# Substitutions in a minibinder against human transducin γ

The target was human guanine nucleotide-binding protein G(T) subunit gamma-T1: PVINIEDLTEKDKLKMEVDQLKKEVTLERMLVSKCCEEVRDYVEERSGEDPLVKGIPEDKNPFKELKGGC

The starting binder had 81 residues: SMEARRMRALVAINLARLERASSAEAVISILRDMAADIRRLRLSERIARMLSEDAAIVRRLPREWRDYRNIFINGFRRVLQ

Here is the predicted structure of the unmutated complex.
């Protein structure tokens, strides 16, 4: 049996479509993983600035004022 | 800080909900509820938006819901450790 050009072209199109869908699924999984990373960064950034571990009240701004008021 | 404690509490609550989730609809509801709570507590509009976008991803690909649930479960566990 000889594979005709039309059958090969269709197989190539399907492979390209499958490859594109795999990339899209991979990108979406990465986006979900980035959400989890952002949550972790949020907690760590505020825990590192949290004077509760050092025993200083938070409402006094005990270290530097890094407000946007500069 | 209060913000870090509140975010950790939301993570712990929603991790428990995700571990019990048995459908795409449950995962979608959990993510949307968490986004709303984050906005209500004014913790991070960016994270709330990301959770809402992730709920839309699960809605678009509901047959993949277990994979997305597991990504959140694993990620939230790392936050709490």
């Amino acid at each position: 049996p000889v594979i005709n050009i039309e059958d090969l072209t269709e197989k190539d199109k399907l492979k390209m479509e499958v490859d594109q869908l795999k990339k899209e699924v991979t990108l979406e999984r990465m986006l979900v993983s980035k959400c989890c990373e952002e949550v972790r960064d949020y907690v760590e950034e505020r825990s590192g600035e949290d004077p509760l571990v050092k025993g200083i009240p938070e409402d006094k701004n005990p270290f530097k004022e890094l407000k946007g008021g500069c | 800080s209060m913000e870090a404690r509140r975010m950790r509490a939301l993570v712990a609550i929603n991790l428990a909900r995700l571990e019990r989730a048995s459908s795409a609809e449950a995962v979608i509801s959990i993510l949307r509820d968490m986004a709303a709570d984050i906005r209500r507590l004014r913790l991070s509009e960016r994270i709330a938006r990301m959770l809402s976008e992730d709920a839309a991803i699960v809605r678009r690909l509901p047959r993949e819901w277990r994979d997305y649930r597991n990504i959140f479960i694993n990620g939230f566990r790392r936050v709490l450790q």

The site lay along a target helix, where Val32, Cys35, Cys36, Val39, Tyr42 and Val43 formed a largely hydrophobic stripe bordered by Glu28, Arg29, Glu38 and Arg40. The binder met it with helices 1, 3 and 4. All complexes were predicted, and effects on binding were computed from their interfaces rather than measured. Each mutant was built on and compared with the best design so far, called the reference.

## R8K/L51F/Y68F/F72L

Binder Arg8 touched target Val43, Leu51 touched Cys35, and Phe72 lay against Val32 and Cys36. Binder Tyr68 covered Glu28, Arg29 and Val32, hydrogen-bonding to Glu28.

Predicted affinity rose sharply, and this mutant became the reference. Phe51 reached target Val39 as well as Cys35, Phe68 kept its packing without the hydrogen bond, Leu72 retained only Val32, and Lys8 stayed on Val43. Redistributing aromatic bulk may have fitted the stripe better, though no substitution was tested alone.

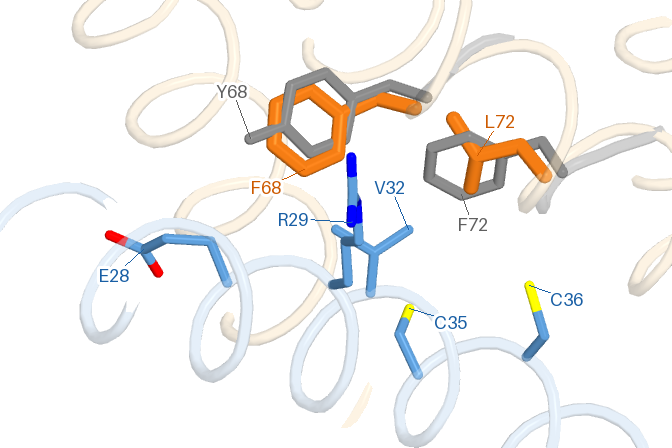
Y68F and F72L near target Glu28, Arg29, Val32 and Cys36, with old side chains gray, new ones orange and target residues blue. In every panel, a dashed line is a polar contact in that particular model; the discussion ignores those that don't recur across predictions.

## N14Y/I47L/D54N/L61R

Binder Ile47 contacted target Glu38, Val39 and Tyr42; Asp54 met Val32 and Cys35; and loop residue Leu61 touched Glu28. Binder Asn14 had no lasting target contact.

The mutant was expected to be a slightly stronger binder and was carried forward. Arg61 formed salt bridges with target Glu24 and Glu28 and leaned on Val25, while binder Arg60 lost its bridge to Glu28. Contacts at the other substituted positions were unchanged. A positive charge plausibly suited this acidic patch.

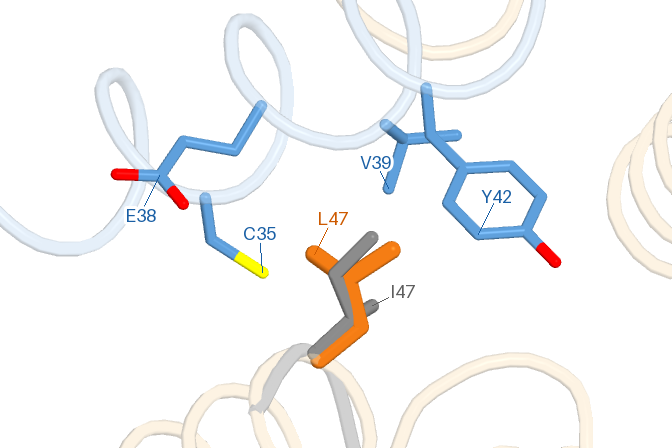
I47L beside target Glu38, Val39 and Tyr42, with the old binder overlaid on the new pose.

## A26E/R32E/A36D/N70D

Binder Ala26, Arg32 and Ala36 in helix 2, and Asn70 in helix 4, lay outside the interface.

Predicted affinity fell, so the reference stayed. None of the new acids engaged the target, but binder Arg61 lost target Val25 and Phe68 lost Arg29, while contacts appeared elsewhere. These shifts offered no clear explanation.

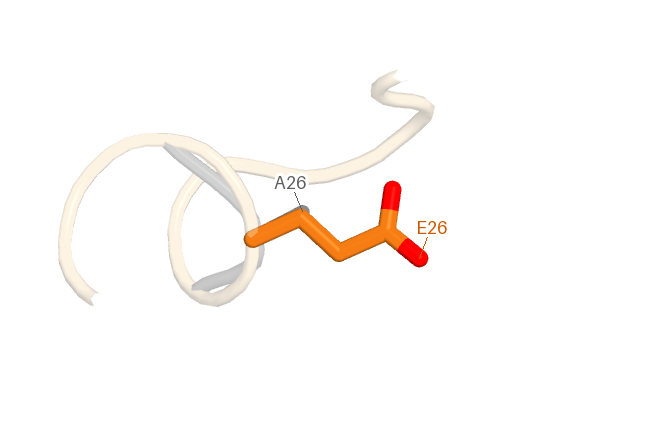
A26E, with the old binder overlaid and no target residue near enough to draw.

## A4S/L47W/D67W/F68E

Binder Ala4 touched target Val43 and Arg46, and Leu47 sat among Glu38, Val39 and Tyr42. Binder Asp67 paired with target Arg29, while Phe68 covered Glu28, Arg29 and Val32.

This mutant was expected to be a much weaker binder and was dropped. It could not be placed reliably on the target. Tryptophan may have crowded position 47, and Glu68 would have put an acid beside target Glu28.

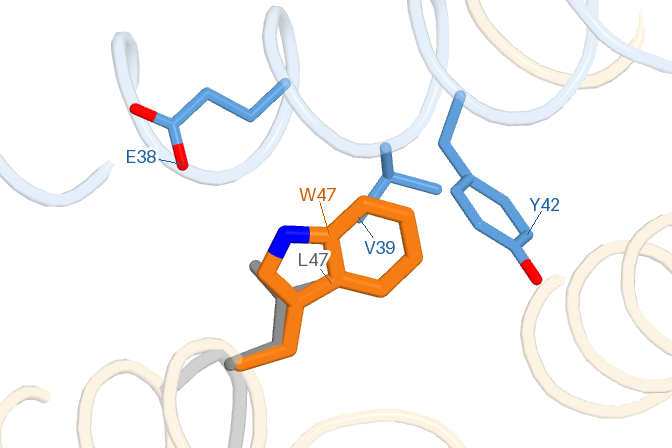
L47W near target Glu38, Val39 and Tyr42, with the old binder overlaid.

## M2P/E3D/L72F

Binder Glu3 rested on target Tyr42 and Leu72 on Val32; binder Met2 had no regular partner.

Predicted affinity fell, and the reference was kept. Asp3 still touched Tyr42, and Phe72 regained Cys36, but binder Arg61 and Phe68 lost target Val25 and Arg29, respectively. The larger ring may have disturbed nearby packing, although its effect was not isolated.

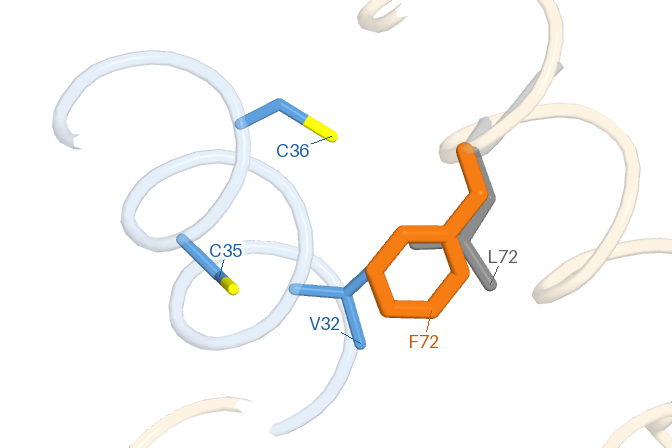
L72F beside target Val32, Cys35 and Cys36.

## E3D/I57V/R59A/N74D

Binder Glu3 touched target Tyr42, and Ile57 spanned Glu28 and Leu31. Binder Arg59 and Asn74 made no persistent contact.

Predicted affinity was about unchanged, and the substitutions were not retained. Asp3 kept Tyr42, Val57 lost Leu31, and binder Arg5 gained a salt bridge to target Asp50. Small losses and gains may have cancelled.

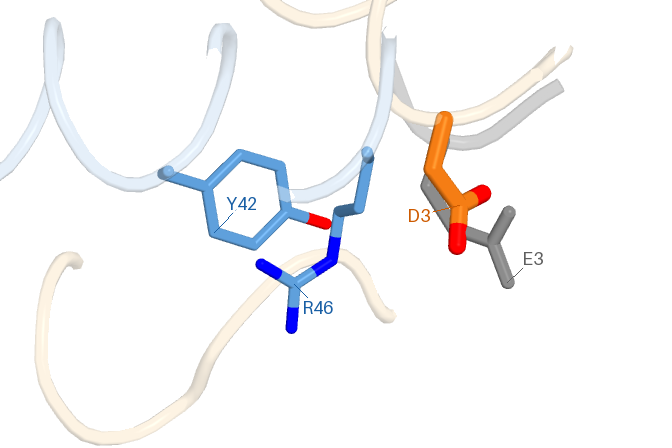
E3D beside target Tyr42 and Arg46.

## M7F/N54Y/Q81S

Binder Met7 nestled against target Val39, Tyr42 and Val43, and Asn54 against Val32 and Cys35. The binder's terminal Gln81 was free of the target.

A steep fall in predicted affinity ruled this mutant out. No dependable arrangement of the complex emerged. Rigid rings at position 7, 54 or both may have been too bulky for the stripe.

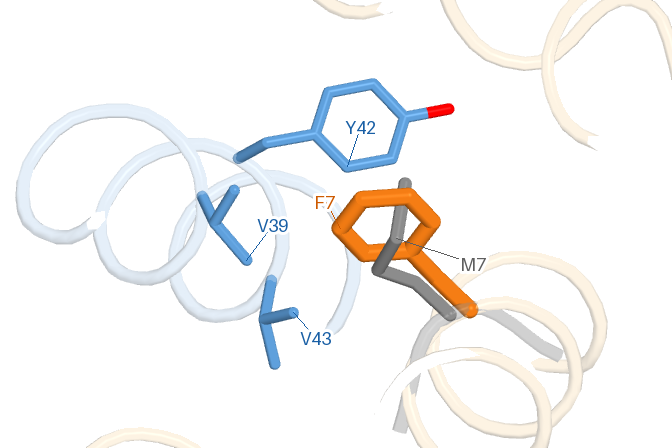
M7F near target Val39, Tyr42 and Val43.

## M7V/R46E/I57H/R77L

Binder Met7 contacted target Val39, Tyr42 and Val43, binder Arg46 bridged to Glu38, and Ile57 touched Glu28 and Leu31. Binder Arg77 had no stable partner.

Predicted affinity fell sharply, leaving the reference in place. Val7 no longer reached Val39, His57 kept only Leu31, and Glu46 and Leu77 made no lasting contact. Lost packing and a reversed charge near target Glu38 were both plausible causes.

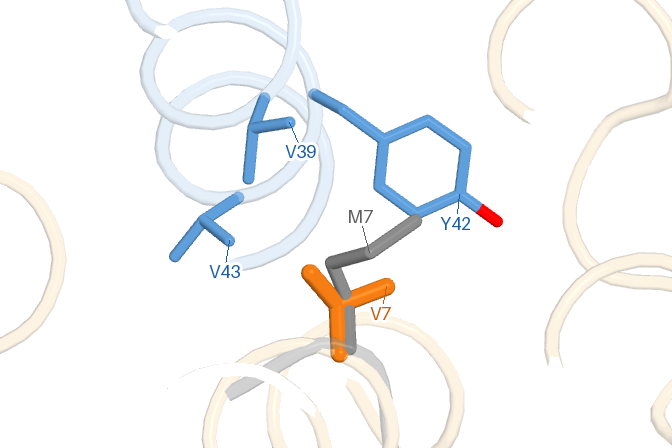
M7V near target Val39, Tyr42 and Val43.

## E3D/M50R/R61H

Binder Glu3 touched target Tyr42, and Met50 lay across Lys34, Cys35 and Glu38. Binder Arg61 engaged Glu24, Val25 and Glu28.

The mutant was expected to bind about as well as the reference, which stayed. Asp3 added target Cys70, and His61 only grazed Val25 and Glu28. Arg50 kept Cys35 and took over the Glu38 salt bridge from binder Arg46, while binder Arg60 paired with Glu28. Neighboring arginines seemed able to cover for one another.

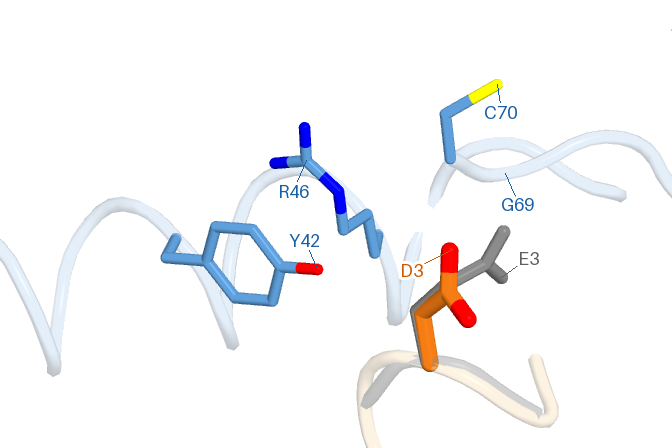
E3D near target Tyr42, Arg46 and Cys70, with the old binder overlaid.

## E3D/M50R/N54P/R78E

Binder Glu3 met target Tyr42; Met50 met Lys34, Cys35 and Glu38; Asn54 met Val32 and Cys35; and Arg78 brushed Glu37 and Arg40.

Predicted affinity held level, and the reference remained. Asp3 switched to a salt bridge with target Arg46, and Arg50 again replaced binder Arg46 at Glu38. Pro54 kept only Cys35, while Glu78 disengaged. The contacts did not explain why proline, usually disruptive within a helix, was tolerated.

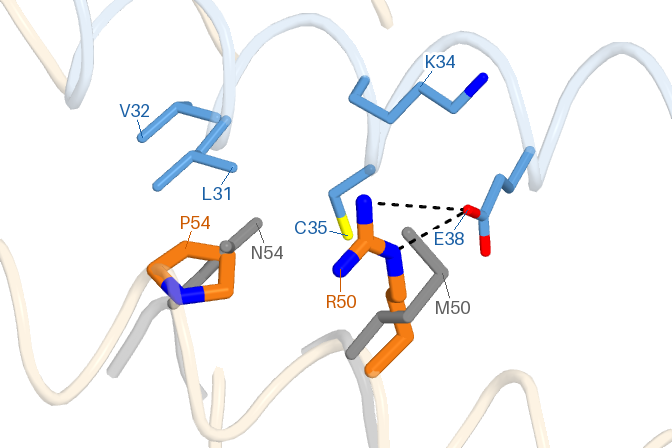
M50R and N54P near target Val32, Cys35 and Glu38, with the old binder overlaid.

## M2G/E3D/E64Q

Of binder Met2, Glu3 and Glu64, only Glu3 consistently touched the target, at Tyr42.

There was little change in predicted affinity, and the mutant was set aside. Asp3 preserved that contact, while Gly2 and Gln64 stayed unengaged. New salt bridges from binder Arg5 and Arg60 to target Asp50 and Glu28 brought no evident net benefit.

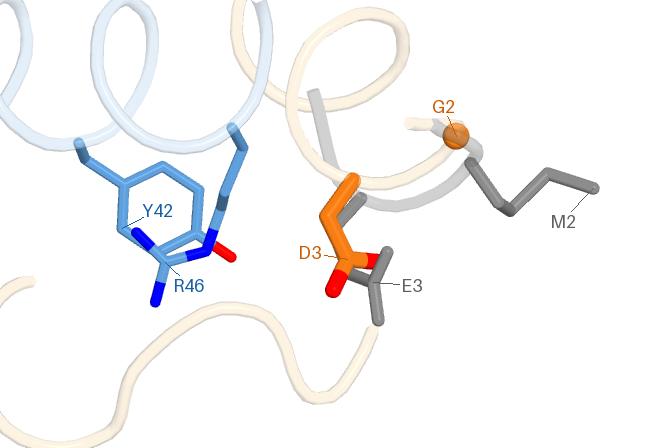
E3D and M2G near target Tyr42 and Arg46.

## R46H/N54F/R61H/V79M

Binder Arg46 bridged to target Glu38, and Arg61 to Glu24 and Glu28. Binder Asn54 touched Val32 and Cys35, and Val79 touched Val39 and Arg40.

Expected to be a far weaker binder, this mutant was discarded. Its placement was too uncertain to read contacts from. Mostly neutral histidines would replace salt bridges poorly, and larger residues at 54 and 79 may have crowded the interface.

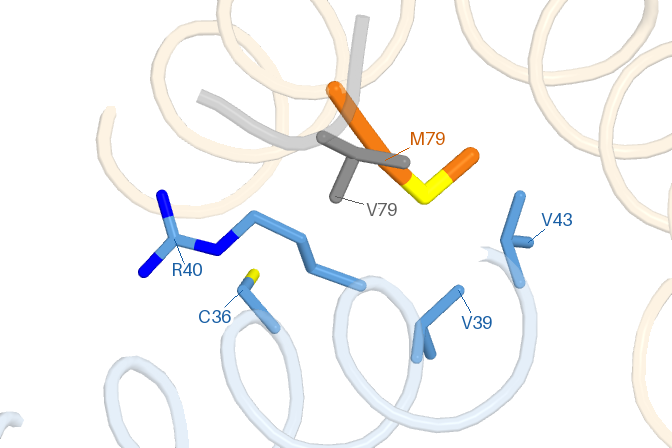
V79M near target Cys36, Val39, Arg40 and Val43.

## E3D/K8R/M50R/P62A

Binder Glu3 and Lys8 touched target Tyr42 and Val43, respectively, and Met50 covered Lys34, Cys35 and Glu38. Binder Pro62 sat in a loop without a target partner.

Predicted affinity barely moved, so nothing was carried forward. Asp3 stayed on Tyr42, Arg8 traded Val43 for a hydrogen bond to target Ser47, and Arg50 displaced binder Arg46 at Glu38. These looked like roughly even exchanges.

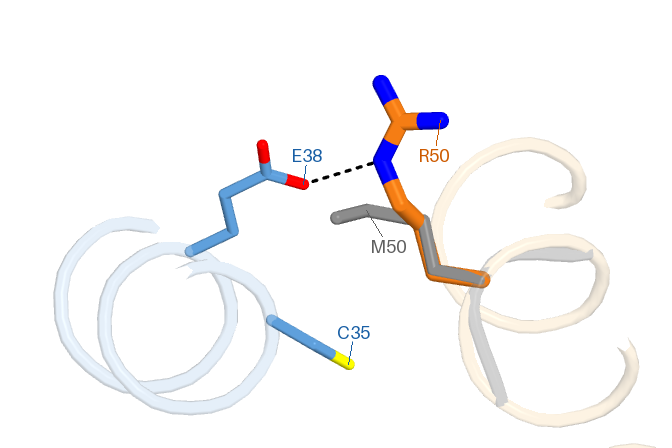
M50R beside target Cys35 and Glu38, with the old binder overlaid.

## E3M/R46K/M50I/R78D

Binder Glu3 touched target Tyr42, and binder Arg46 paired with Glu38. Met50 covered target Lys34, Cys35 and Glu38, while Arg78 skimmed Glu37 and Arg40.

Predicted affinity fell slightly, and the reference stood. Met3 moved to target Arg46, Lys46 kept the Glu38 bridge, and Ile50 lost Lys34. Asp78 gained a salt bridge to target Arg40, perhaps outweighed by poorer packing elsewhere.

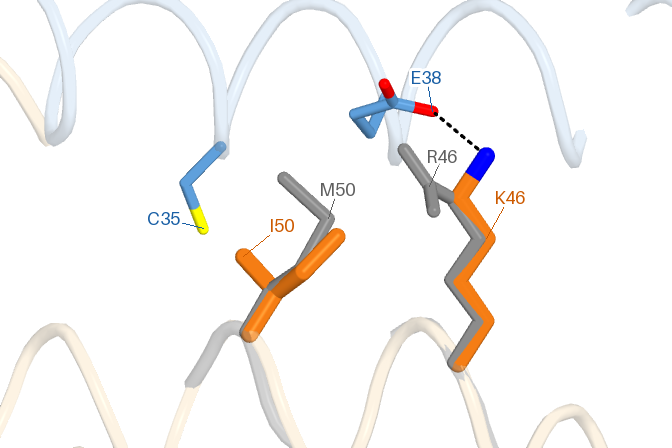
M50I and R46K beside target Cys35 and Glu38, with the old binder overlaid.

## E3Y/R77M/V79Y/Q81T

Binder Glu3 lay on target Tyr42, and Val79 on Val39 and Arg40. Binder Arg77 and Gln81 lacked regular partners.

The result was a large fall in predicted affinity, and the mutant was dropped. Tyr3 added target Arg46, while Tyr79 touched Arg40 and Val43 but lost Val39. As with the mutant containing V79M, excess bulk at 79 was a possible but unisolated cause.

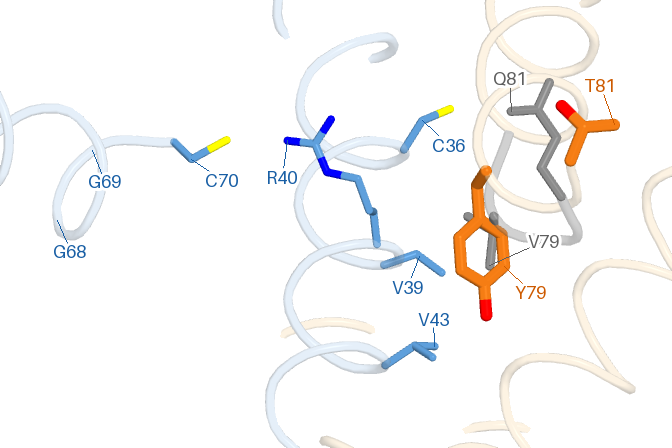
V79Y and Q81T near target Val39, Arg40, Val43 and Cys70.

## R42G/S52D/E64L

Binder loop residues Arg42 and Glu64, and Ser52 in helix 3, had no persistent target contacts in the reference.

Predicted affinity rose slightly, making this the new reference. Leu64 settled against target Val25, while Gly42 and Asp52 stayed off the target. Extending the hydrophobic contact may have helped, though indirect effects of the other substitutions remained possible.

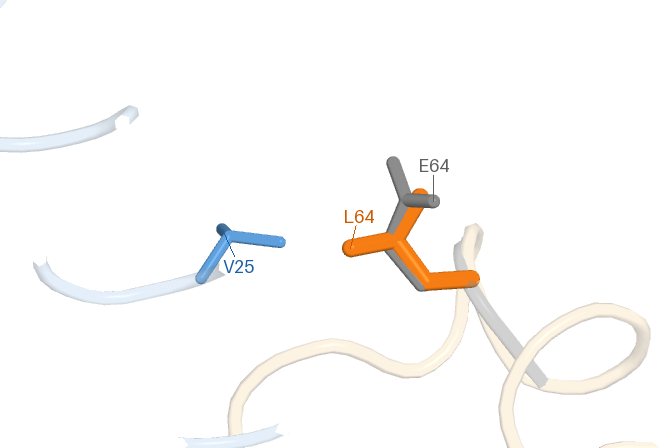
E64L beside target Val25, with the old binder overlaid.

## E3A/K8R/N54L/L64E

Binder Glu3, Lys8, Asn54 and Leu64 touched target Tyr42, Val43, Val32 and Val25, respectively.

This mutant was expected to be a weaker binder and was not kept. Ala3 and Arg8 held the same partners, Leu54 added target Cys35, and Glu64 exchanged Val25 for a salt bridge to Arg29. Binder Ala4 lost Val43. The exposed ion pair may not have repaid the lost packing, or leucine may have fitted poorly at 54.

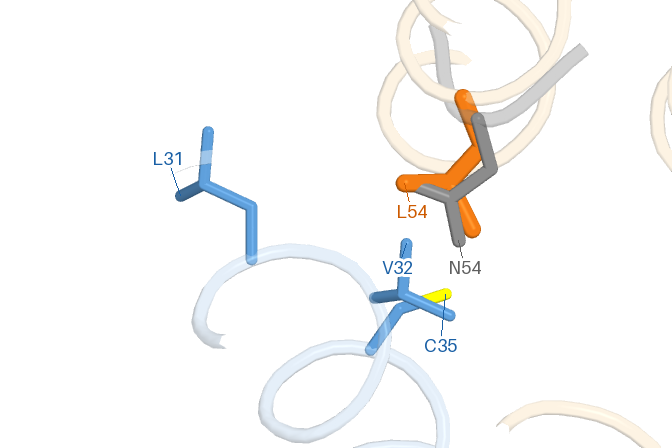
N54L near target Leu31, Val32 and Cys35.

## The final design and the target's preferences

The best design combined R8K/L51F/Y68F/F72L, N14Y/I47L/D54N/L61R and R42G/S52D/E64L, and was expected to be a much stronger binder than the start.

Its sequence was: SMEARRMKALVAIYLARLERASSAEAVISILRDMAADIRRLGLSERLARMFDENAAIVRRRPRLWRDFRNILINGFRRVLQ

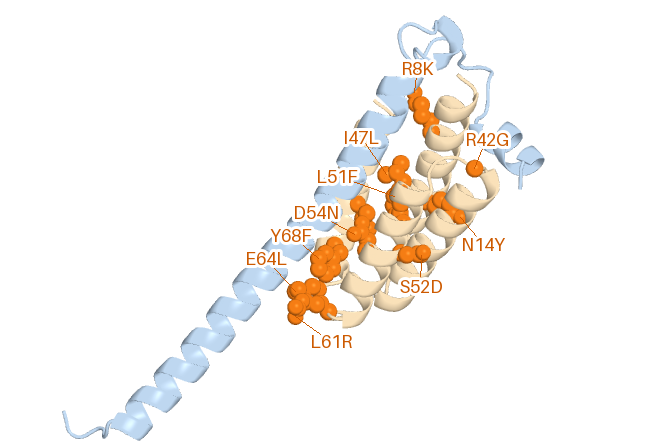
The whole final complex, with the target pale blue, the binder pale orange and side chains that differ from the start as orange spheres.

The predictions favored a closely fitted hydrophobic face along the target helix. Binder Met7, Leu47, Phe51 and Val79 surrounded target Val39; Phe68, Ile71 and Leu72 covered Val32; and Leu64 extended the face to Val25. The largest predicted gain came with the set that placed phenylalanines at 51 and 68 and leucine at 72.

Along the edges, the favored designs offered complementary charges: arginine at binder 46 or 50 for target Glu38, arginine at 60 or 61 for Glu28, and Asp67 for Arg29. An added salt bridge did not reliably raise predicted affinity.

The predictions favored flexible methionine at binder position 7, a compact residue at 54 and valine at 79. They disfavored mutants carrying aromatic rings at 7, 47, 54 or 79, acids at 46 or 68 facing target glutamates, or several added acids outside the interface. Because substitutions always came in groups, these preferences for individual positions remained inferences.